Substitutions in a minibinder against an Alistipes sigma factor

Target, a sigma factor from Alistipes: MAYTFDISDNRRIVEALKTGDEETFKEVYTAFCAPLRHYATTILQNEQAAYEVVQDVFTAVWLNRKRLDAAKPLRNYLLRAVHNNSLRLLKYDEARRRREISAAAELHGGWDQEKEVPPPNWPLLFHGFLNRAAKCC

Starting minibinder: SREAMRELIRTMIKAMKAAGLDVSPILEYRKRAAAAAGDDDDDDEAEEEIDLQSSVLIFRILKRAAKRGDDEAERIYREFRRQLFALVL

Predicted starting complex, target first:
Amino acid sequence: MAYTFDISDNRRIVEALKTGDEETFKEVYTAFCAPLRHYATTILQNEQAAYEVVQDVFTAVWLNRKRLDAAKPLRNYLLRAVHNNSLRLLKYDEARRRREISAAAELHGGWDQEKEVPPPNWPLLFHGFLNRAAKCC
Amino acid sequence: SREAMRELIRTMIKAMKAAGLDVSPILEYRKRAAAAAGDDDDDDEAEEEIDLQSSVLIFRILKRAAKRGDDEAERIYREFRRQLFALVL
Repeated sequence: MAYTFDISDNRRIVEALKTGDEETFKEVYTAFCAPLRHYATTILQNEQAAYEVVQDVFTAVWLNRKRLDAAKPLRNYLLRAVHNNSLRLLKYDEARRRREISAAAELHGGWDQEKEVPPPNWPLLFHGFLNRAAKCC
Repeated sequence: SREAMRELIRTMIKAMKAAGLDVSPILEYRKRAAAAAGDDDDDDEAEEEIDLQSSVLIFRILKRAAKRGDDEAERIYREFRRQLFALVL
């Protein structure tokens, strides 16, 4: 009870992240995951895609934690990153859909190879990690 | 855990090799970094740094390949991201 996490203490949070403090990372994720997913959903109109954007942003924060700037609000960085990545994904999906429509028109001309088959080797490589899938929230 | 992270990196490197991606930058980095750390070193922080930089290199290689339209690299990228995130939380 004597120790509590204070999401408003930006400098303390960022300095802890820079040293690799996983407990601070978990607390930051817990505080921001839901509001950021909600925001990304307003852009993407797709809750699963929004979750993946948020996951990608937090992964990038963790991997690049030593480059964080304690003088800048981490909250603002997170929001900007989620915003930018959501817009990028939205544009990518629109471009991919246009390519798939064009490819479908050409496929009426003779292609047959649409199989939803994962690569044979990599599902086995991830087997142990798939069973430990993290629960968000 | 450091052991789970190291196993994930090893697994990703194997998947990247099977997908035909050039993993030489990762392997050369790890070899050089291990030599610089010396032997019989209990410096767990040095090992964590090697794994962190290896992860950065893995994401960089996968991201570039996915941008070129390599669908298998895209799948490996998303799975590595998911697994790495799960390990930290």

All structures and binding outcomes described here were computed, and none was measured experimentally.

Mutant 1. S55N replaced a serine in binder helix 3 that grazed target L63. The mutant was predicted to bind much more tightly and became the template, the design on which further substitutions were made and against which they were judged. N55 still only grazed L63, but the binder shifted, bringing its L52, Y77 and F80 against target K66, D56 and L63, respectively. The benefit probably came from this reseating.

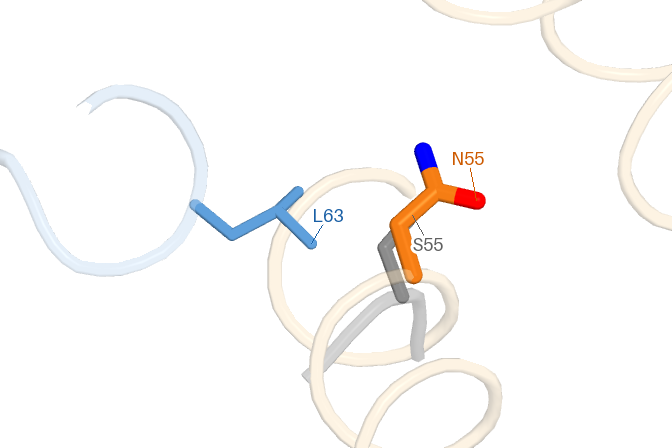
S55N beside target L63, with the old side chain gray, the new one orange and target residues blue. Each close-up shows one of several predicted models, with close polar atoms joined by dashes; some don't hold up in repeat predictions, and the text doesn't count them.

Mutant 2. K63L replaced a helix 3 lysine in light contact with target D56. Predicted binding was weaker. The leucine found no steady partner, although binder F59 gained contact with target A60. A positive charge near the acidic D56 had probably been useful.

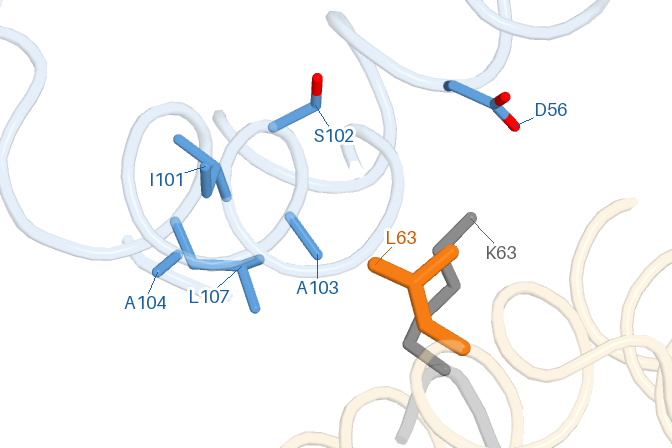
K63L with target D56, I101 to A104, and L107.

Mutant 3. F59D and L89I were made together. In helix 3, F59 had rested on target T59 and L63, while the terminal L89 had lain against target F25, K26 and Y29. The pair was predicted to bind much more weakly. Binder D59 retained only L63, and I89 lost K26. The binder shifted, gaining contacts through R81 and L84 but losing those of Y77 and F80. A carboxylate against a nonpolar surface was a plausible cause, though neither substitution was tested alone.

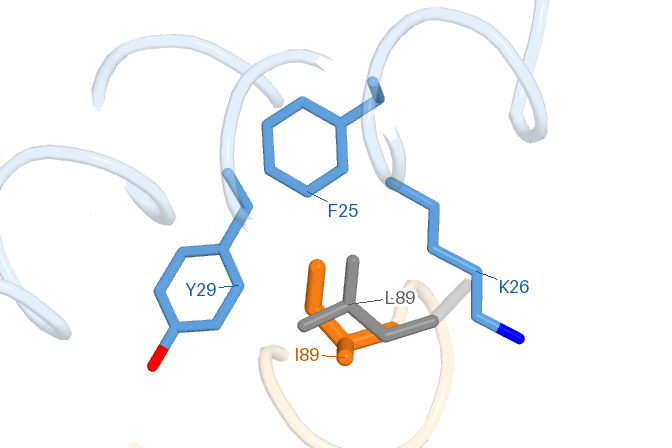
L89I with target F25, K26 and Y29.

Mutant 4. F80L and R81S changed neighbors in helix 4. F80 had touched target L63, and R81 had formed salt bridges with target E52 and D56 while lying against Q55. Much weaker binding was predicted, and the binder could not be placed reliably. Losing the charge pairing, the aromatic ring or both may have been responsible.

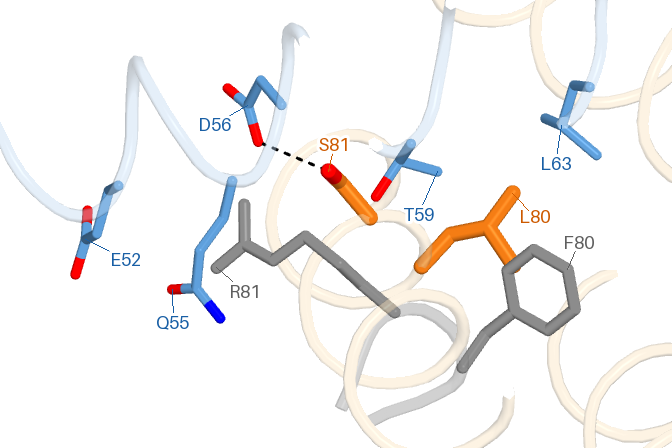
F80L and R81S with target E52, Q55, D56, T59 and L63.

Mutant 5. A66R replaced a helix 3 alanine with no lasting target contact. Predicted binding was about the same, and the template was retained. R66 formed a salt bridge with target D56, perhaps adding little because binder Y77 and R81 already engaged that residue.

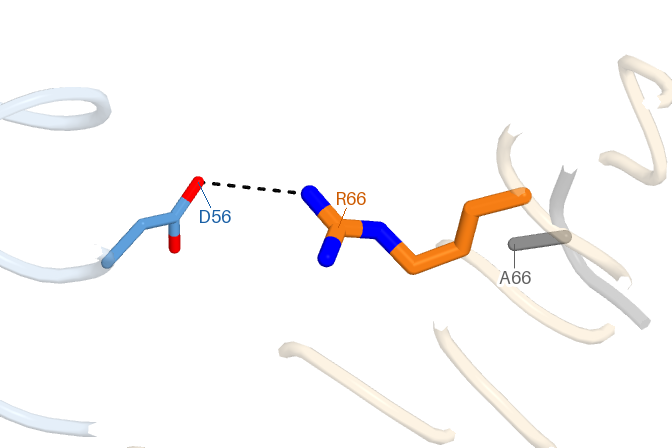
A66R with target D56.

Mutant 6. G69Y replaced a loop glycine with no steady target partner, and R78L removed a helix 4 salt bridge to target E52. This mutant was predicted to bind more tightly and became the template. Y69 lay against target Y92, A95, R96 and R99, whereas L78 only brushed E52. Binder D71 also paired with target R96, and F59 reached target A60. The tyrosine seemed to extend the interface, but this comparison could not apportion the gain.

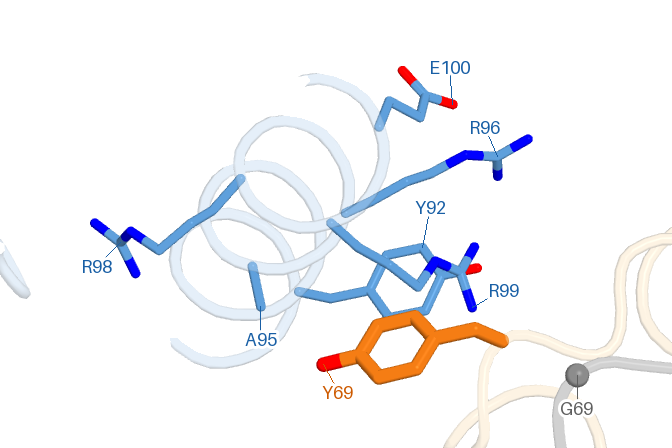
G69Y with target Y92, A95, R96, R98, R99 and E100.

Mutant 7. V56R replaced a helix 3 valine resting on target L63. Tighter binding was predicted, and the substitution was carried forward. R56 kept that contact and added a hydrogen bond to target N64, despite approaching the positive target R67. Its long aliphatic stem probably stood in for valine while its tip reached a polar partner.

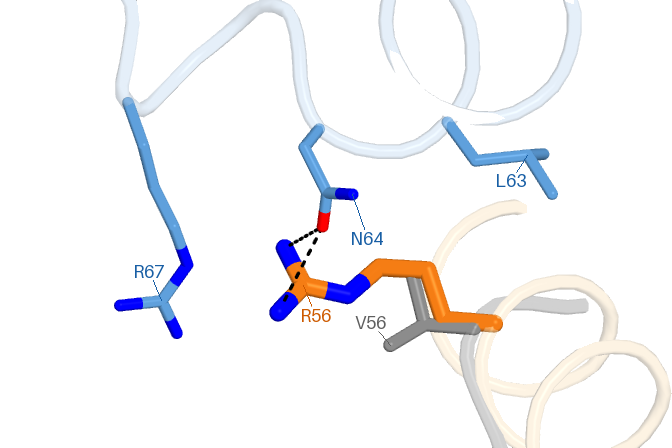
V56R with target L63, N64 and R67.

Mutant 8. V88I enlarged a helix 4 residue touching target E22, F25 and W62. Predicted binding hardly changed, so valine stayed. Isoleucine met the same residues, suggesting that the site accepted an extra methylene without rewarding it. Elsewhere, binder K67 came near the like-charged target R88.

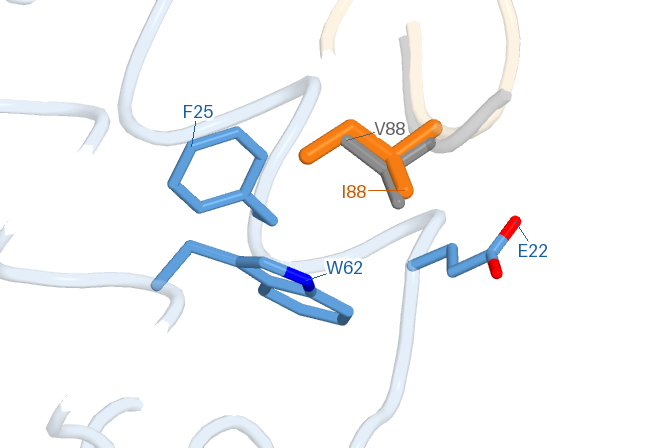
V88I with target E22, F25 and W62.

Mutant 9. Y69G removed the loop tyrosine from target Y92, R96 and R99, and V88I again replaced the valine beside target E22, F25 and W62. The mutant was predicted to bind about as tightly as the template, which was kept. I88 preserved the valine's contacts, G69 held none, and binder D71 lost its salt bridge to target R96. Since V88I alone was neutral, the loop contacts appeared dispensable, hinting that R78L had mattered in mutant 6.

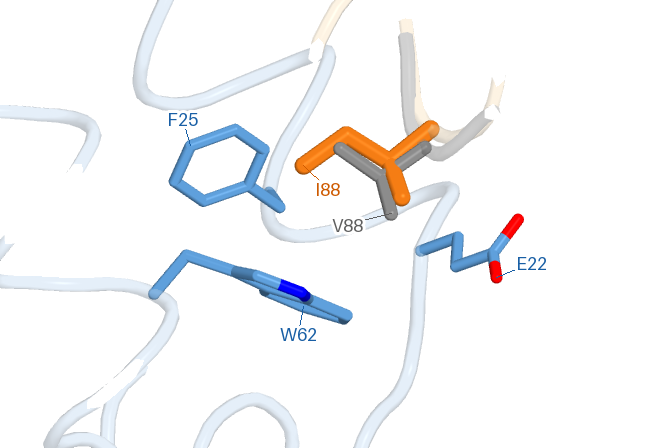
V88I, in the mutant also carrying Y69G, with target E22, F25 and W62.

Mutant 10. E49D shortened a helix 3 residue paired with target K66, and was combined with V88I beside target E22, F25 and W62. No appreciable change in binding was predicted, and neither substitution was adopted. D49 maintained the salt bridge and I88 the packing. The flexible target lysine could presumably reach either acid.

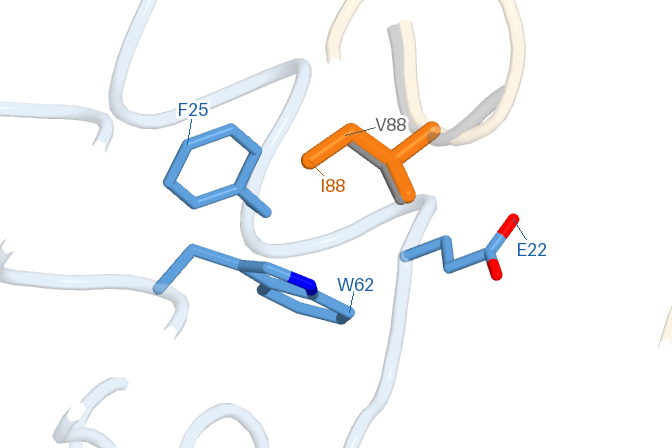
V88I with target E22, F25 and W62, the old binder superimposed on the new pose.

Mutant 11. L89K replaced the terminal leucine lying against target F25, K26 and Y29. The mutant was predicted to bind more weakly. K89 kept K26 and Y29 but lost F25, and the salt bridge from binder D71 to target R96 disappeared. A charged side chain was probably a poor match for this aromatic patch.

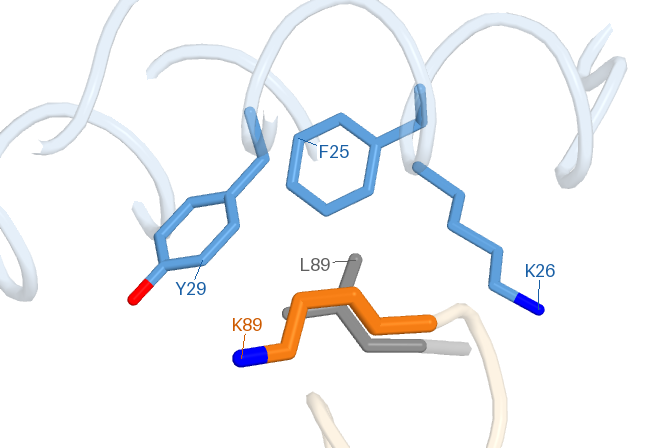
L89K with target F25, K26 and Y29.

Mutant 12. L78E replaced the helix 4 leucine that brushed target E52. Predicted binding was far weaker. The binder adopted a different pose, in which E78 had no steady target contact. Repulsion from E52 was a likely reason, consistent with both arginine and leucine having been accommodated here.

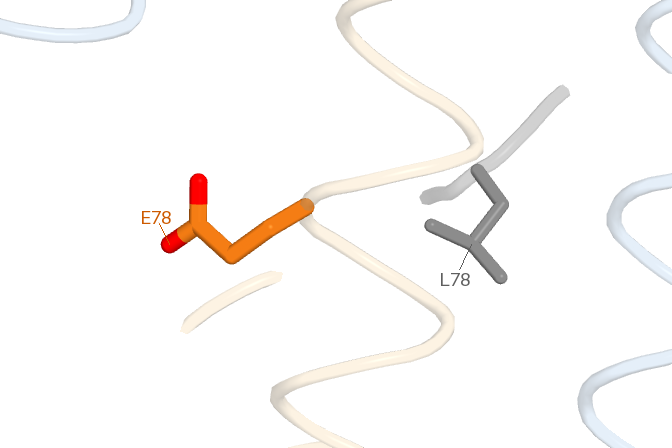
L78E, with the old binder superimposed on the new pose and no target residue near enough to draw.

Mutant 13. F85L reduced a helix 4 residue that touched target F25, Q55, F58 and T59. The mutant was predicted to bind more tightly and became the template. L85 retained only F25 and Q55, while binder R81 gained contact with target T59. The smaller side chain may have let the helix settle more comfortably.

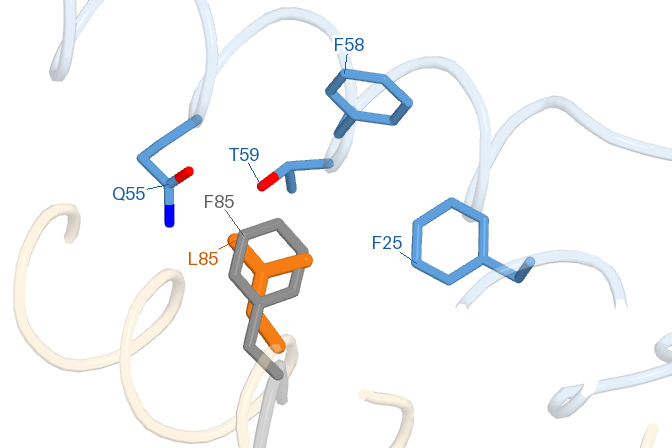
F85L with target F25, Q55, F58 and T59.

Mutant 14. E48Y replaced a helix 3 glutamate with no persistent target contact. Predicted binding weakened sharply. Y48 hydrogen-bonded to target E22, but binder V88 lost contact with that residue, and binder L52 with target K66. The bulky ring may have disturbed more useful packing than its hydrogen bond could repay.

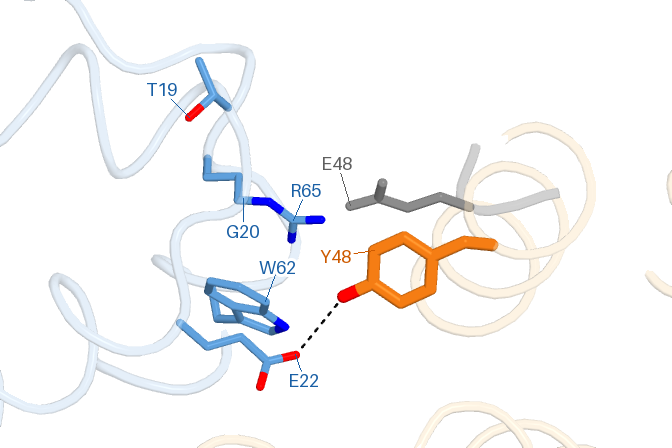
E48Y with target T19, G20, E22, W62 and R65.

Mutant 15. Y69W enlarged the loop aromatic lying against target Y92 and R96. Weaker binding was predicted. W69 kept both partners and reached target R99, while binder L84 gained target W62. These contacts did not explain the decline.

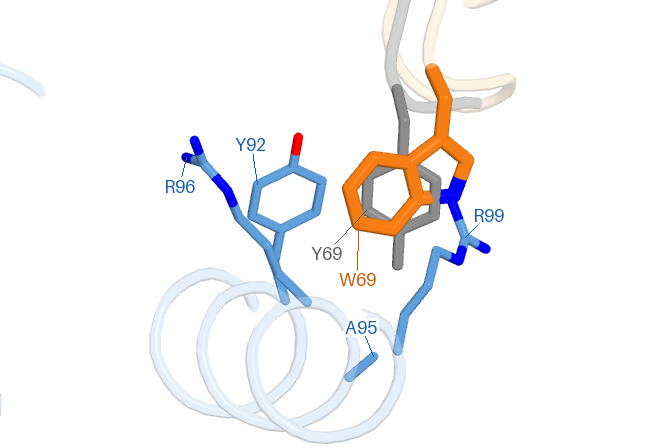
Y69W with target Y92, A95, R96 and R99.

Mutant 16. L84E replaced a helix 4 leucine in contact with target L63. The mutant was predicted to bind much more weakly, and no dependable arrangement of the complex emerged. Stripping water from a carboxylate to seat it against this hydrophobic surface was probably too costly.

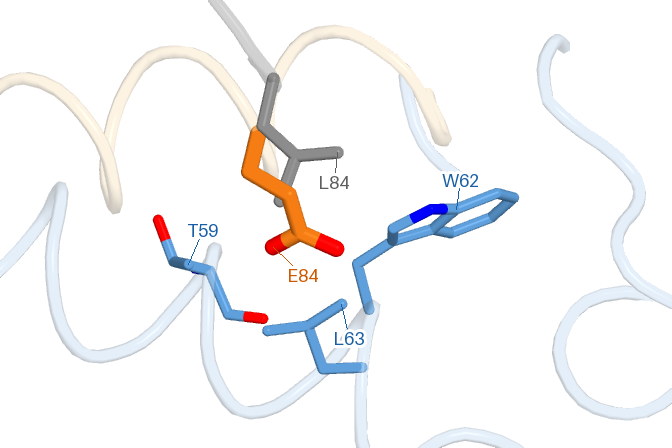
L84E with target T59, W62 and L63, the mutant superimposed on the template's pose.

Mutant 17. R56N replaced the helix 3 arginine that lay against target L63 and hydrogen-bonded to its backbone and to target N64. Binding was predicted to be far weaker, and the binder's position became uncertain. Asparagine probably lacked both the nonpolar surface shared by valine and arginine and the reach of the latter.

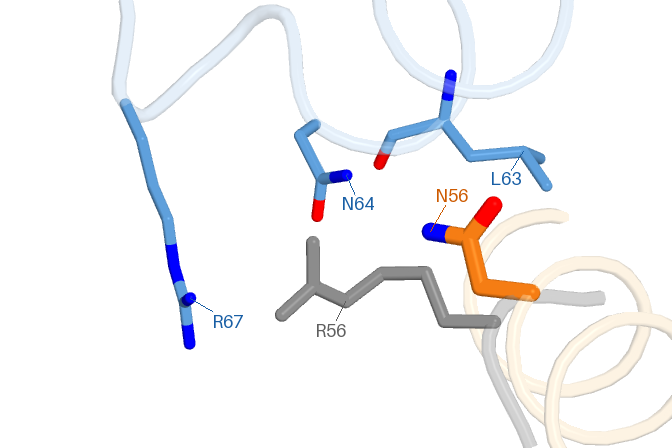
R56N with target L63, N64 and R67, the mutant superimposed on the template's pose.

The best design was mutant 13, carrying S55N, V56R, G69Y, R78L and F85L. It had a confidently modelled interface and was predicted to bind much more tightly than the starting minibinder.

Final sequence: SREAMRELIRTMIKAMKAAGLDVSPILEYRKRAAAAAGDDDDDDEAEEEIDLQSNRLIFRILKRAAKRYDDEAERIYLEFRRQLLALVL

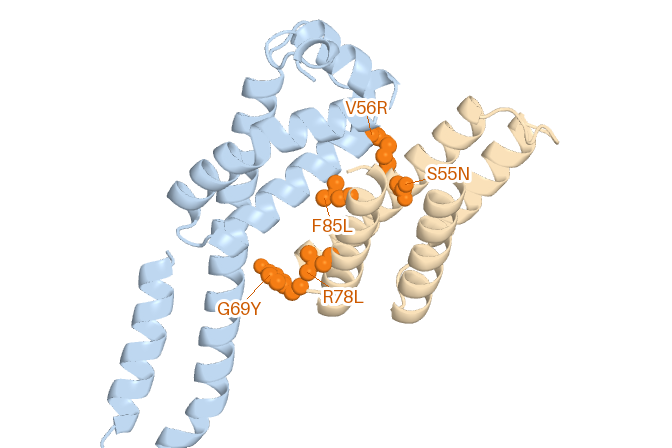
The final complex, with the target pale blue, the binder pale orange and side chains differing from the start as orange spheres.

The predictions favored nonpolar cover for target L63, supplied by binder L52, F59, F80, L84 and the stem of R56, whose tip also reached target N64. Against the target's aromatic F25, Y29 and W62, they favored aliphatic side chains: leucine at binder positions 85 and 89, and valine or isoleucine at 88. Asparagine was preferred to serine at 55, apparently through its effect on the pose.

Around these patches, the favored design paired binder R81 with target E52 and D56, and binder K63 and Y77 with D56. Either acid at position 49 served target K66. The loop contact with target Y92 and R96 appeared optional.

The predictions argued against acids at binder positions 78 and 84, lysine at 89, leucine at 63, asparagine at 56, tyrosine at 48 and tryptophan at 69, as well as the pairs F59D with L89I and F80L with R81S. Added contacts alone were a poor guide to predicted affinity.